Reshaping a nanobody against a glutaredoxin domain-containing protein

The surface covered by this nanobody lay on a glutaredoxin domain-containing protein, where a lysine-rich helix ran into a short loop and a strand, close to the N-terminus.

Target sequence: MISAVVYSQPNCGPCAVMKKMLTKHGIPFEVRDVQQDEQALADVREFHETCAPDRPVATPVVVIDNADGAGSREILFGAAIDELKALVRDRRVVA

Starting nanobody: QVQLVESGGGLVQAGGSLRLSCAASGYTSDDVVFGWFRQAPGKEREGVAAMSGDGSTTLYADSVKGRFTISRDKGKNTVYLQMDSLKPEDTATYYCAANSFDDDGGYTFHWGQGTQVTVSS

Predicted structure:
């Protein structure tokens, strides 16, 4: 099943957008506050170094896991609204 | 404050059915995701089913698709997991979960204490 982790901080407009999008689409998610959790900040830096090295380190970072089959992981940076919609469309199951 | 209480677990034979209930209180809007998760001994907790607060979107793990159904009765503030065609591999502790947003924009993910489901062969 699809689930997510949102790396976030207070007063982050794009973070709020991505949390609301996940909620609207029924995707369960955890939040890790990079200002209160040193490991969360380290994770955000590592995701940028690995996947987006030319970008400033910033929130949100949204990690979307699907544990079905062999498993998969997608990492979204910033207000990645269109990328999230496309991912949900491709992974949504018919009710 | 959100509170979640699961019930309906038990021992059932393979091919049987159970319905889990989650009494969910303390949330103030449809800005919520309800979910069922499970954990078998020695395994990581895994997502089983989830739904949006307004019921418009549902998700299922491939291993339960077509056998399990998540639903909600808004009038009773209860989330259900109907489990049909149960298999021994469905044996686990099942947890109800929900997110919530505070009036000040905070976010919290809440877990119930869990209910045991045991499917005998």
């Amino acid at each position: 099943m699809i689930s997510a982790v949102v790396y976030s901080q207070p007063n982050c407009g794009p973070c709020a957008v991505m949390k609301k999008m996940l909620t609207k689409h029924g995707i369960p998610f955890e939040v890790r506050d990079v200002q209160q959790d040193e490991q969360a900040l380290a994770d955000v830096r590592e995701f940028h170094e690995t996947c987006a090295p030319d970008r400033p380190v910033a929130t949100p970072v949204v990690v979307i896991d699907n544990a079905d089959g062999a498993g998969s992981r997608e990492i979204l940076f910033g207000a990645a609204i269109d990328e999230l919609k496309a991912l949900v469309r491709d992974r949504r199951v018919v009710a | 404050q959100v509170q979640l209480v699961e019930s309906g677990g038990g021992l059932v034979q393979a091919g049987g059915s159970l319905r889990l209930s989650c009494a969910a209180s303390g949330y103030t809007s449809d800005d919520v995701v309800f979910g069922w998760f499970r954990q078998a001994p020695g395994k990581e907790r895994e997502g089983v089913a989830a739904m949006s607060g307004d019921g418009s979107t549902t998700l299922y793990a491939d291993s339960v698709k077509g056998r399990f159904t998540i639903s909600r009765d808004k009038g009773k503030n209860t989330v259900y997991l109907q489990m049909d065609s149960l298999k021994p591999e469905d044996t686990a502790t099942y947890y109800c979960a929900a997110n919530s947003f505070d009036d000040d924009g905070g976010y919290t993910f809440h877990w119930g204490q869990g209910t045991q489901v045991t499917v005998s062969s």

At the outset, the binder's V33 rested on target T23, G26, I27 and P28, and its D31 formed a salt bridge with target K20. Numbering runs sequentially along each chain, without an antibody scheme. All structures and binding outcomes here came from computation, and none was measured. Each mutant was compared with the parent sequence, the best design up to that point, and every substitution was in the binder.

1. When it came to N99Q in CDR3, predicted binding got far worse. The asparagine had hydrogen-bonded to target T23. Glutamine carries the same amide on a longer arm, but this mutant could not be placed reliably on the target, leaving the cause unclear.

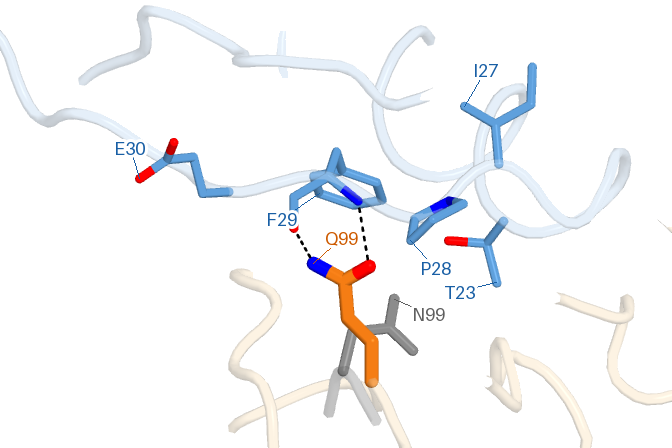
N99Q beside target T23, P28 and F29, with the old side chain gray, the new one orange and target residues blue. These views use one predicted model apiece and draw its polar contacts as dashes; only those that persist from model to model count as bonds in the text.

2. Following N99Q and F101E together, the binder was predicted to bind far more tightly. Q99 now lay against target F29 and hydrogen-bonded to its backbone. F101 had leaned on target K19 and T23, whereas E101 only grazed K20, and the binder's D31 lost its salt bridge. Glutamate evidently rescued Q99, perhaps by suiting the positively charged helix, though it was never tried alone. This became the parent sequence.

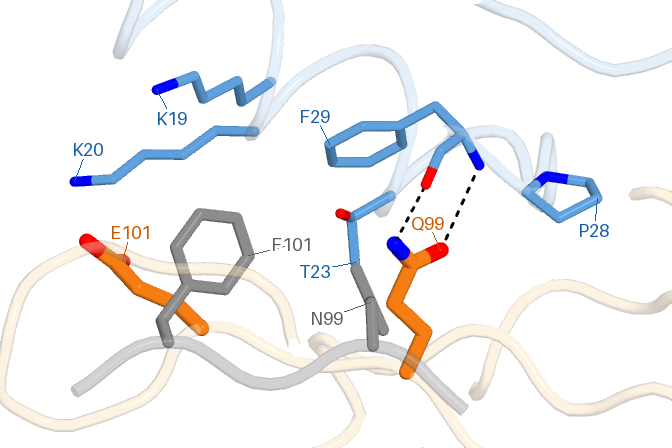
N99Q and F101E near target K19, K20, T23 and F29.

3. The T57Y variant engaged the target more strongly than the parent sequence in the prediction. In CDR2, threonine had reached only target H25, while tyrosine spanned K24, H25 and V88. The broad ring probably helped by covering more surface, and it was kept.

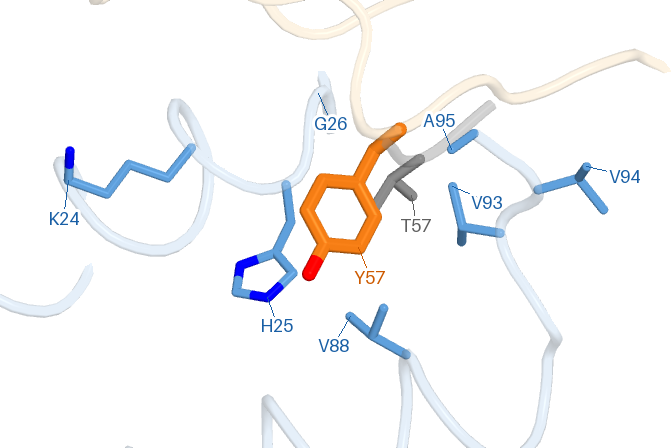
T57Y near target K24, H25 and V88.

4. With S52R, also in CDR2, modelled binding got far worse. The small serine had skimmed target T23 through G26, and the mutant found no dependable placement. A long, positive arginine may have been crowded there or repelled by target K24.

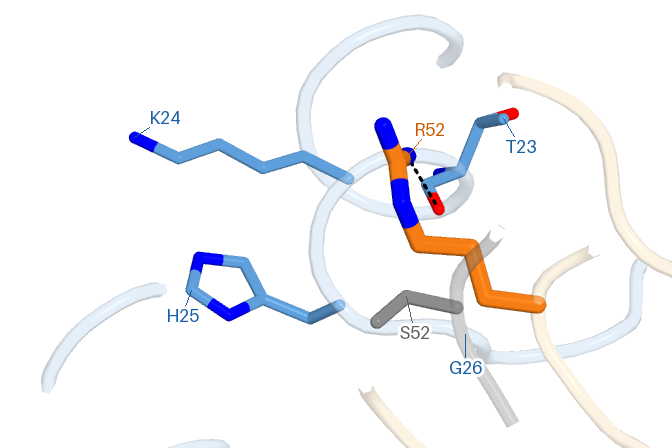
S52R beside target T23, K24, H25 and G26.

5. After V33A, S56F and Y57G, the binder was expected to bind far less tightly, and no trustworthy complex emerged. S56 had made no lasting contact, but the other substitutions trimmed side chains that covered target T23, the G26–P28 loop, H25 and V88. Lost packing was a plausible cause, though no single change could be blamed.

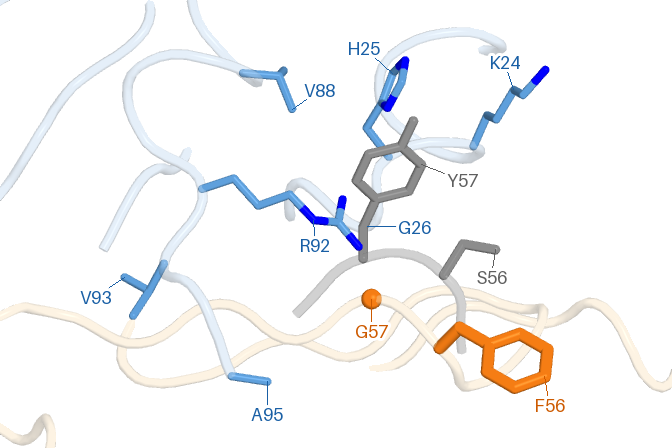
Y57G and S56F near target K24, H25 and V88.

6. The mutant carrying V32A and F34Y in CDR1 was predicted to engage the target about as strongly as the parent sequence. Position 32 brushed target T23 either way, and neither ring at 34 held a contact, which probably explained the tolerance. Neither was retained.

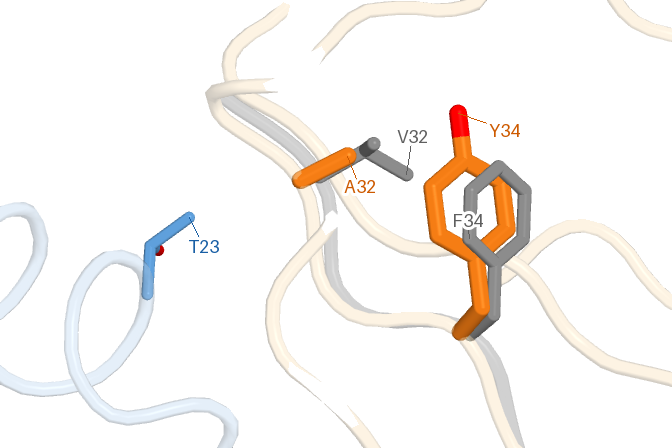
V32A and F34Y, shown with target T23.

7. For Y57S with Y107F, computed binding fell sharply. Serine kept target H25 but gave up K24 and V88. In CDR3, F107 preserved tyrosine's contacts with target K19 and F29 and added V31. The contacts therefore pointed to the missing ring at 57, although this mutant could not separate the two substitutions.

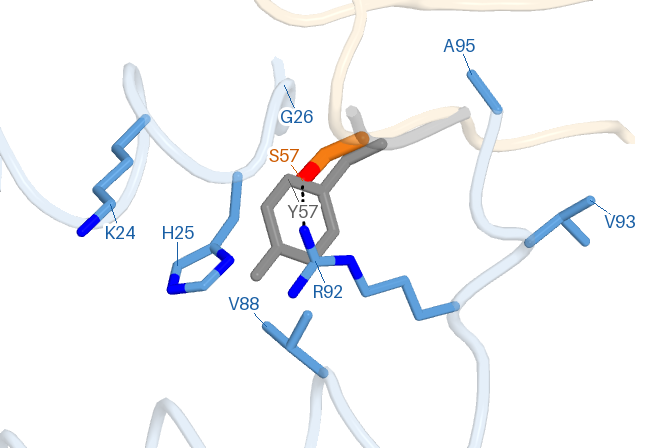
Y57S near target K24, H25 and V88.

8. Following V33I, L59S and T108H, the binder was predicted to bind more tightly. Isoleucine kept valine's contacts and extended to target F29. Position 59 let go of target M1 and I27 but kept I2, while 108 made no consistent contact before or after. The binder's S56 and T58 also gained backbone hydrogen bonds to target V93 and R91, respectively, suggesting that CDR2 had settled against the C-terminal tail. The credit could not be divided, and all three entered the parent sequence.

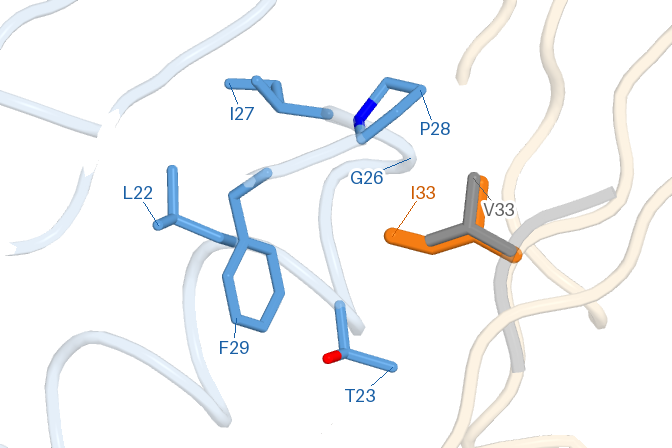
V33I against target T23, G26, I27, P28 and F29.

9. The S59T variant matched the parent sequence in modelled binding. Threonine, larger by a methyl group, touched target M1 as well as I2, but the neighboring binder residue Y60 lost its backbone hydrogen bond to M1. The effects may have cancelled, and serine stayed.

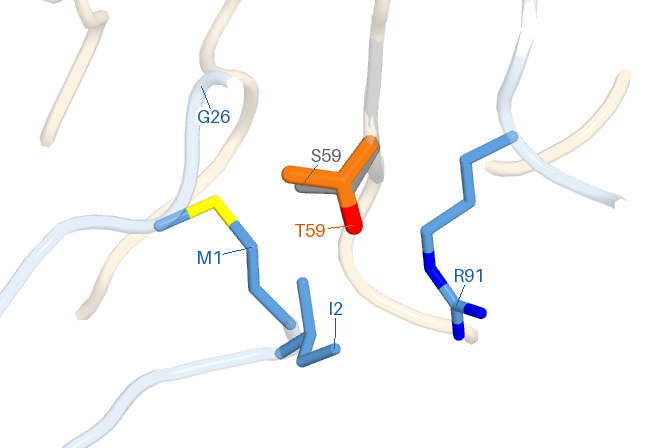
S59T beside target M1 and I2.

10. When it came to I33W with Q99D, predicted binding got far worse, with no reliable docking. Both original residues had contacted target F29. Tryptophan may have been too bulky for isoleucine's place against the loop, and aspartate, shorter and charged, lacks the amide hydrogens that glutamine can offer a backbone carbonyl.

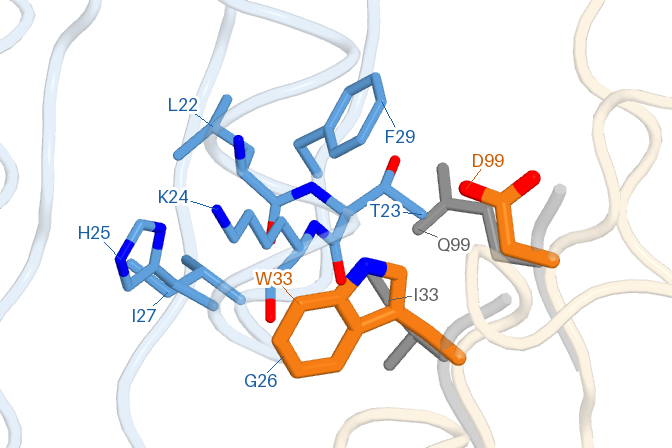
I33W and Q99D laid onto the parent sequence's pose, near target T23, I27 and F29.

11. After V32L, G55V and Y57K, the binder was expected to bind far less tightly, and its position on the target became uncertain. V32 and G55 had only skirted target T23 and V93, whereas Y57 had nestled among H25, V88, R91 and R92. Lysine would bring positive charge beside those arginines, although the added bulk at 32 or 55 could also have hurt.

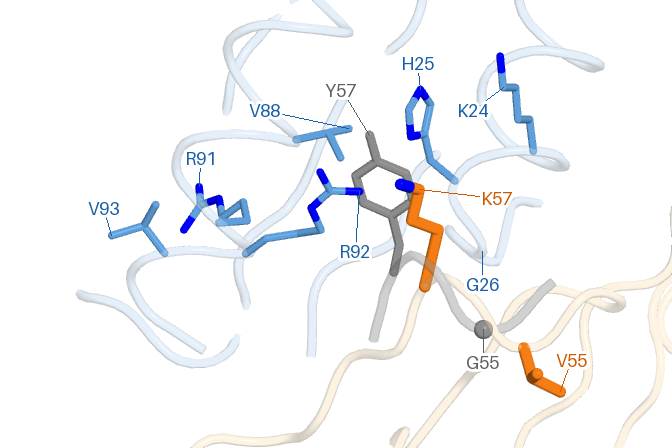
Y57K and G55V near target H25, V88, R91, R92 and V93.

12. The variant combining S56A and S59T showed about the same computed binding as the parent sequence. Alanine kept the bond to target V93, as befits an interaction between backbones. T59 added contact with target M1 and a hydrogen bond to R91, but the binder lost Y57's contact with V88 and Y60's bond to M1. Neither substitution was adopted.

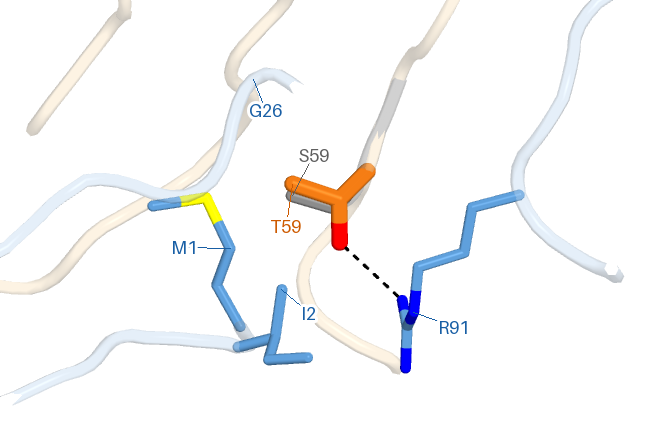
S59T near target M1, I2 and R91.

13. With D31Y and I33L, modelled binding dropped steeply. Position 31 lost its faint touch on target T23, and leucine held G26 through P28 but missed T23 and F29. Other contacts shifted too, including loss of the bond from binder S56 to target V93. Leucine branches farther from the backbone than isoleucine and may have fitted poorly, though D31Y could have contributed.

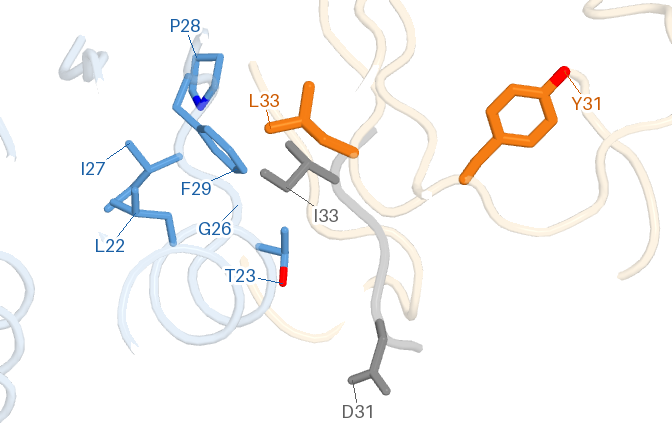
I33L and D31Y near target T23, P28 and F29.

14. Following I33M, S52Q and Q99Y, the binder was predicted to bind far less tightly, and no convincing arrangement was found. The substitutions put a flexible chain against the target loop, enlarged the serine beside it and removed the amide bonded to target F29. Any of these could have disrupted the fit.

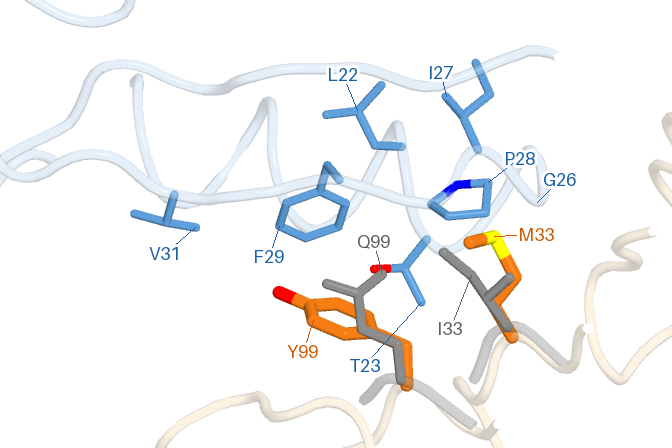
I33M and Q99Y laid onto the parent sequence's pose, near target T23, P28 and F29.

15. The Y57F and T58V mutant was modelled to engage the target about as strongly as the parent sequence. Phenylalanine kept target H25, V88 and R92 but lost R91, while valine preserved the backbone bond to R91 and contact with V93. Binder S59 and Y60 lost their hold on the target's N-terminus. Neither hydroxyl seemed essential, but the parent sequence stood.

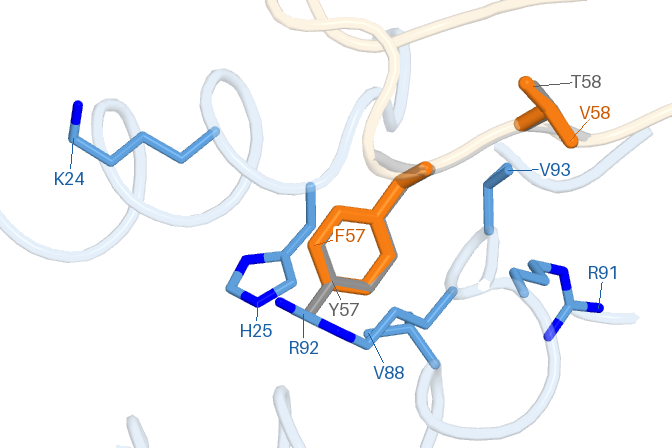
Y57F and T58V near target H25, V88, R91, R92 and V93.

16. As for Y107F alone, predicted binding stayed about where it was, and tyrosine remained. Both rings lay against target K19 and F29, so the hydroxyl appeared dispensable. This strengthened the suspicion that Y57S caused the drop in mutant 7, although the parent sequence had since changed.

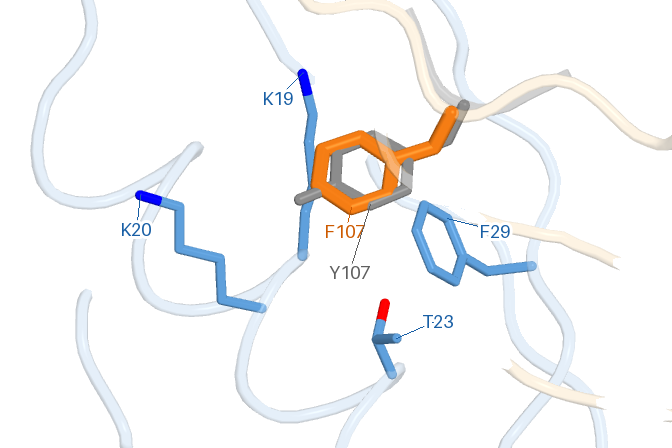
Y107F beside target K19 and F29.

The best design overall was mutant 8, carrying V33I, T57Y, L59S, N99Q, F101E and T108H. It had a confidently modelled interface and was predicted to bind far better than the starting nanobody.

Final sequence: QVQLVESGGGLVQAGGSLRLSCAASGYTSDDVIFGWFRQAPGKEREGVAAMSGDGSYTSYADSVKGRFTISRDKGKNTVYLQMDSLKPEDTATYYCAAQSEDDDGGYHFHWGQGTQVTVSS

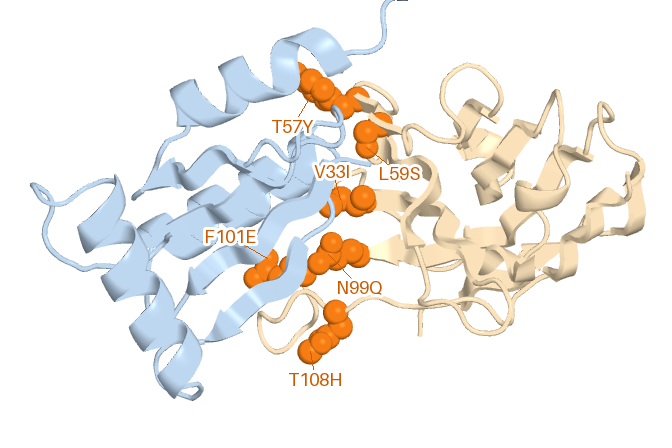
The final complex, with the target pale blue, the binder pale orange and side chains that differ from the start as orange spheres.

For this target, the predictions favored a compact, beta-branched hydrophobic residue at binder position 33, covering target T23 and G26 through F29. They favored an aromatic ring at 57, against target H25, V88 and R92, and accepted either tyrosine or phenylalanine at 107, against K19 and F29. Glutamine at 99 bonded to the target's F29 backbone, but was favored only alongside glutamate at 101.

Around that core, binder F37, A50 and F109 covered target M1 and P28, while the backbones of 56, 58 and 60 bonded to the target's two ends. Small side chains sufficed at 56 and 59. The predictions argued against arginine at 52 and, less firmly because other substitutions came with them, against losing the ring at 57, replacing glutamine at 99, or straying from isoleucine or valine at 33.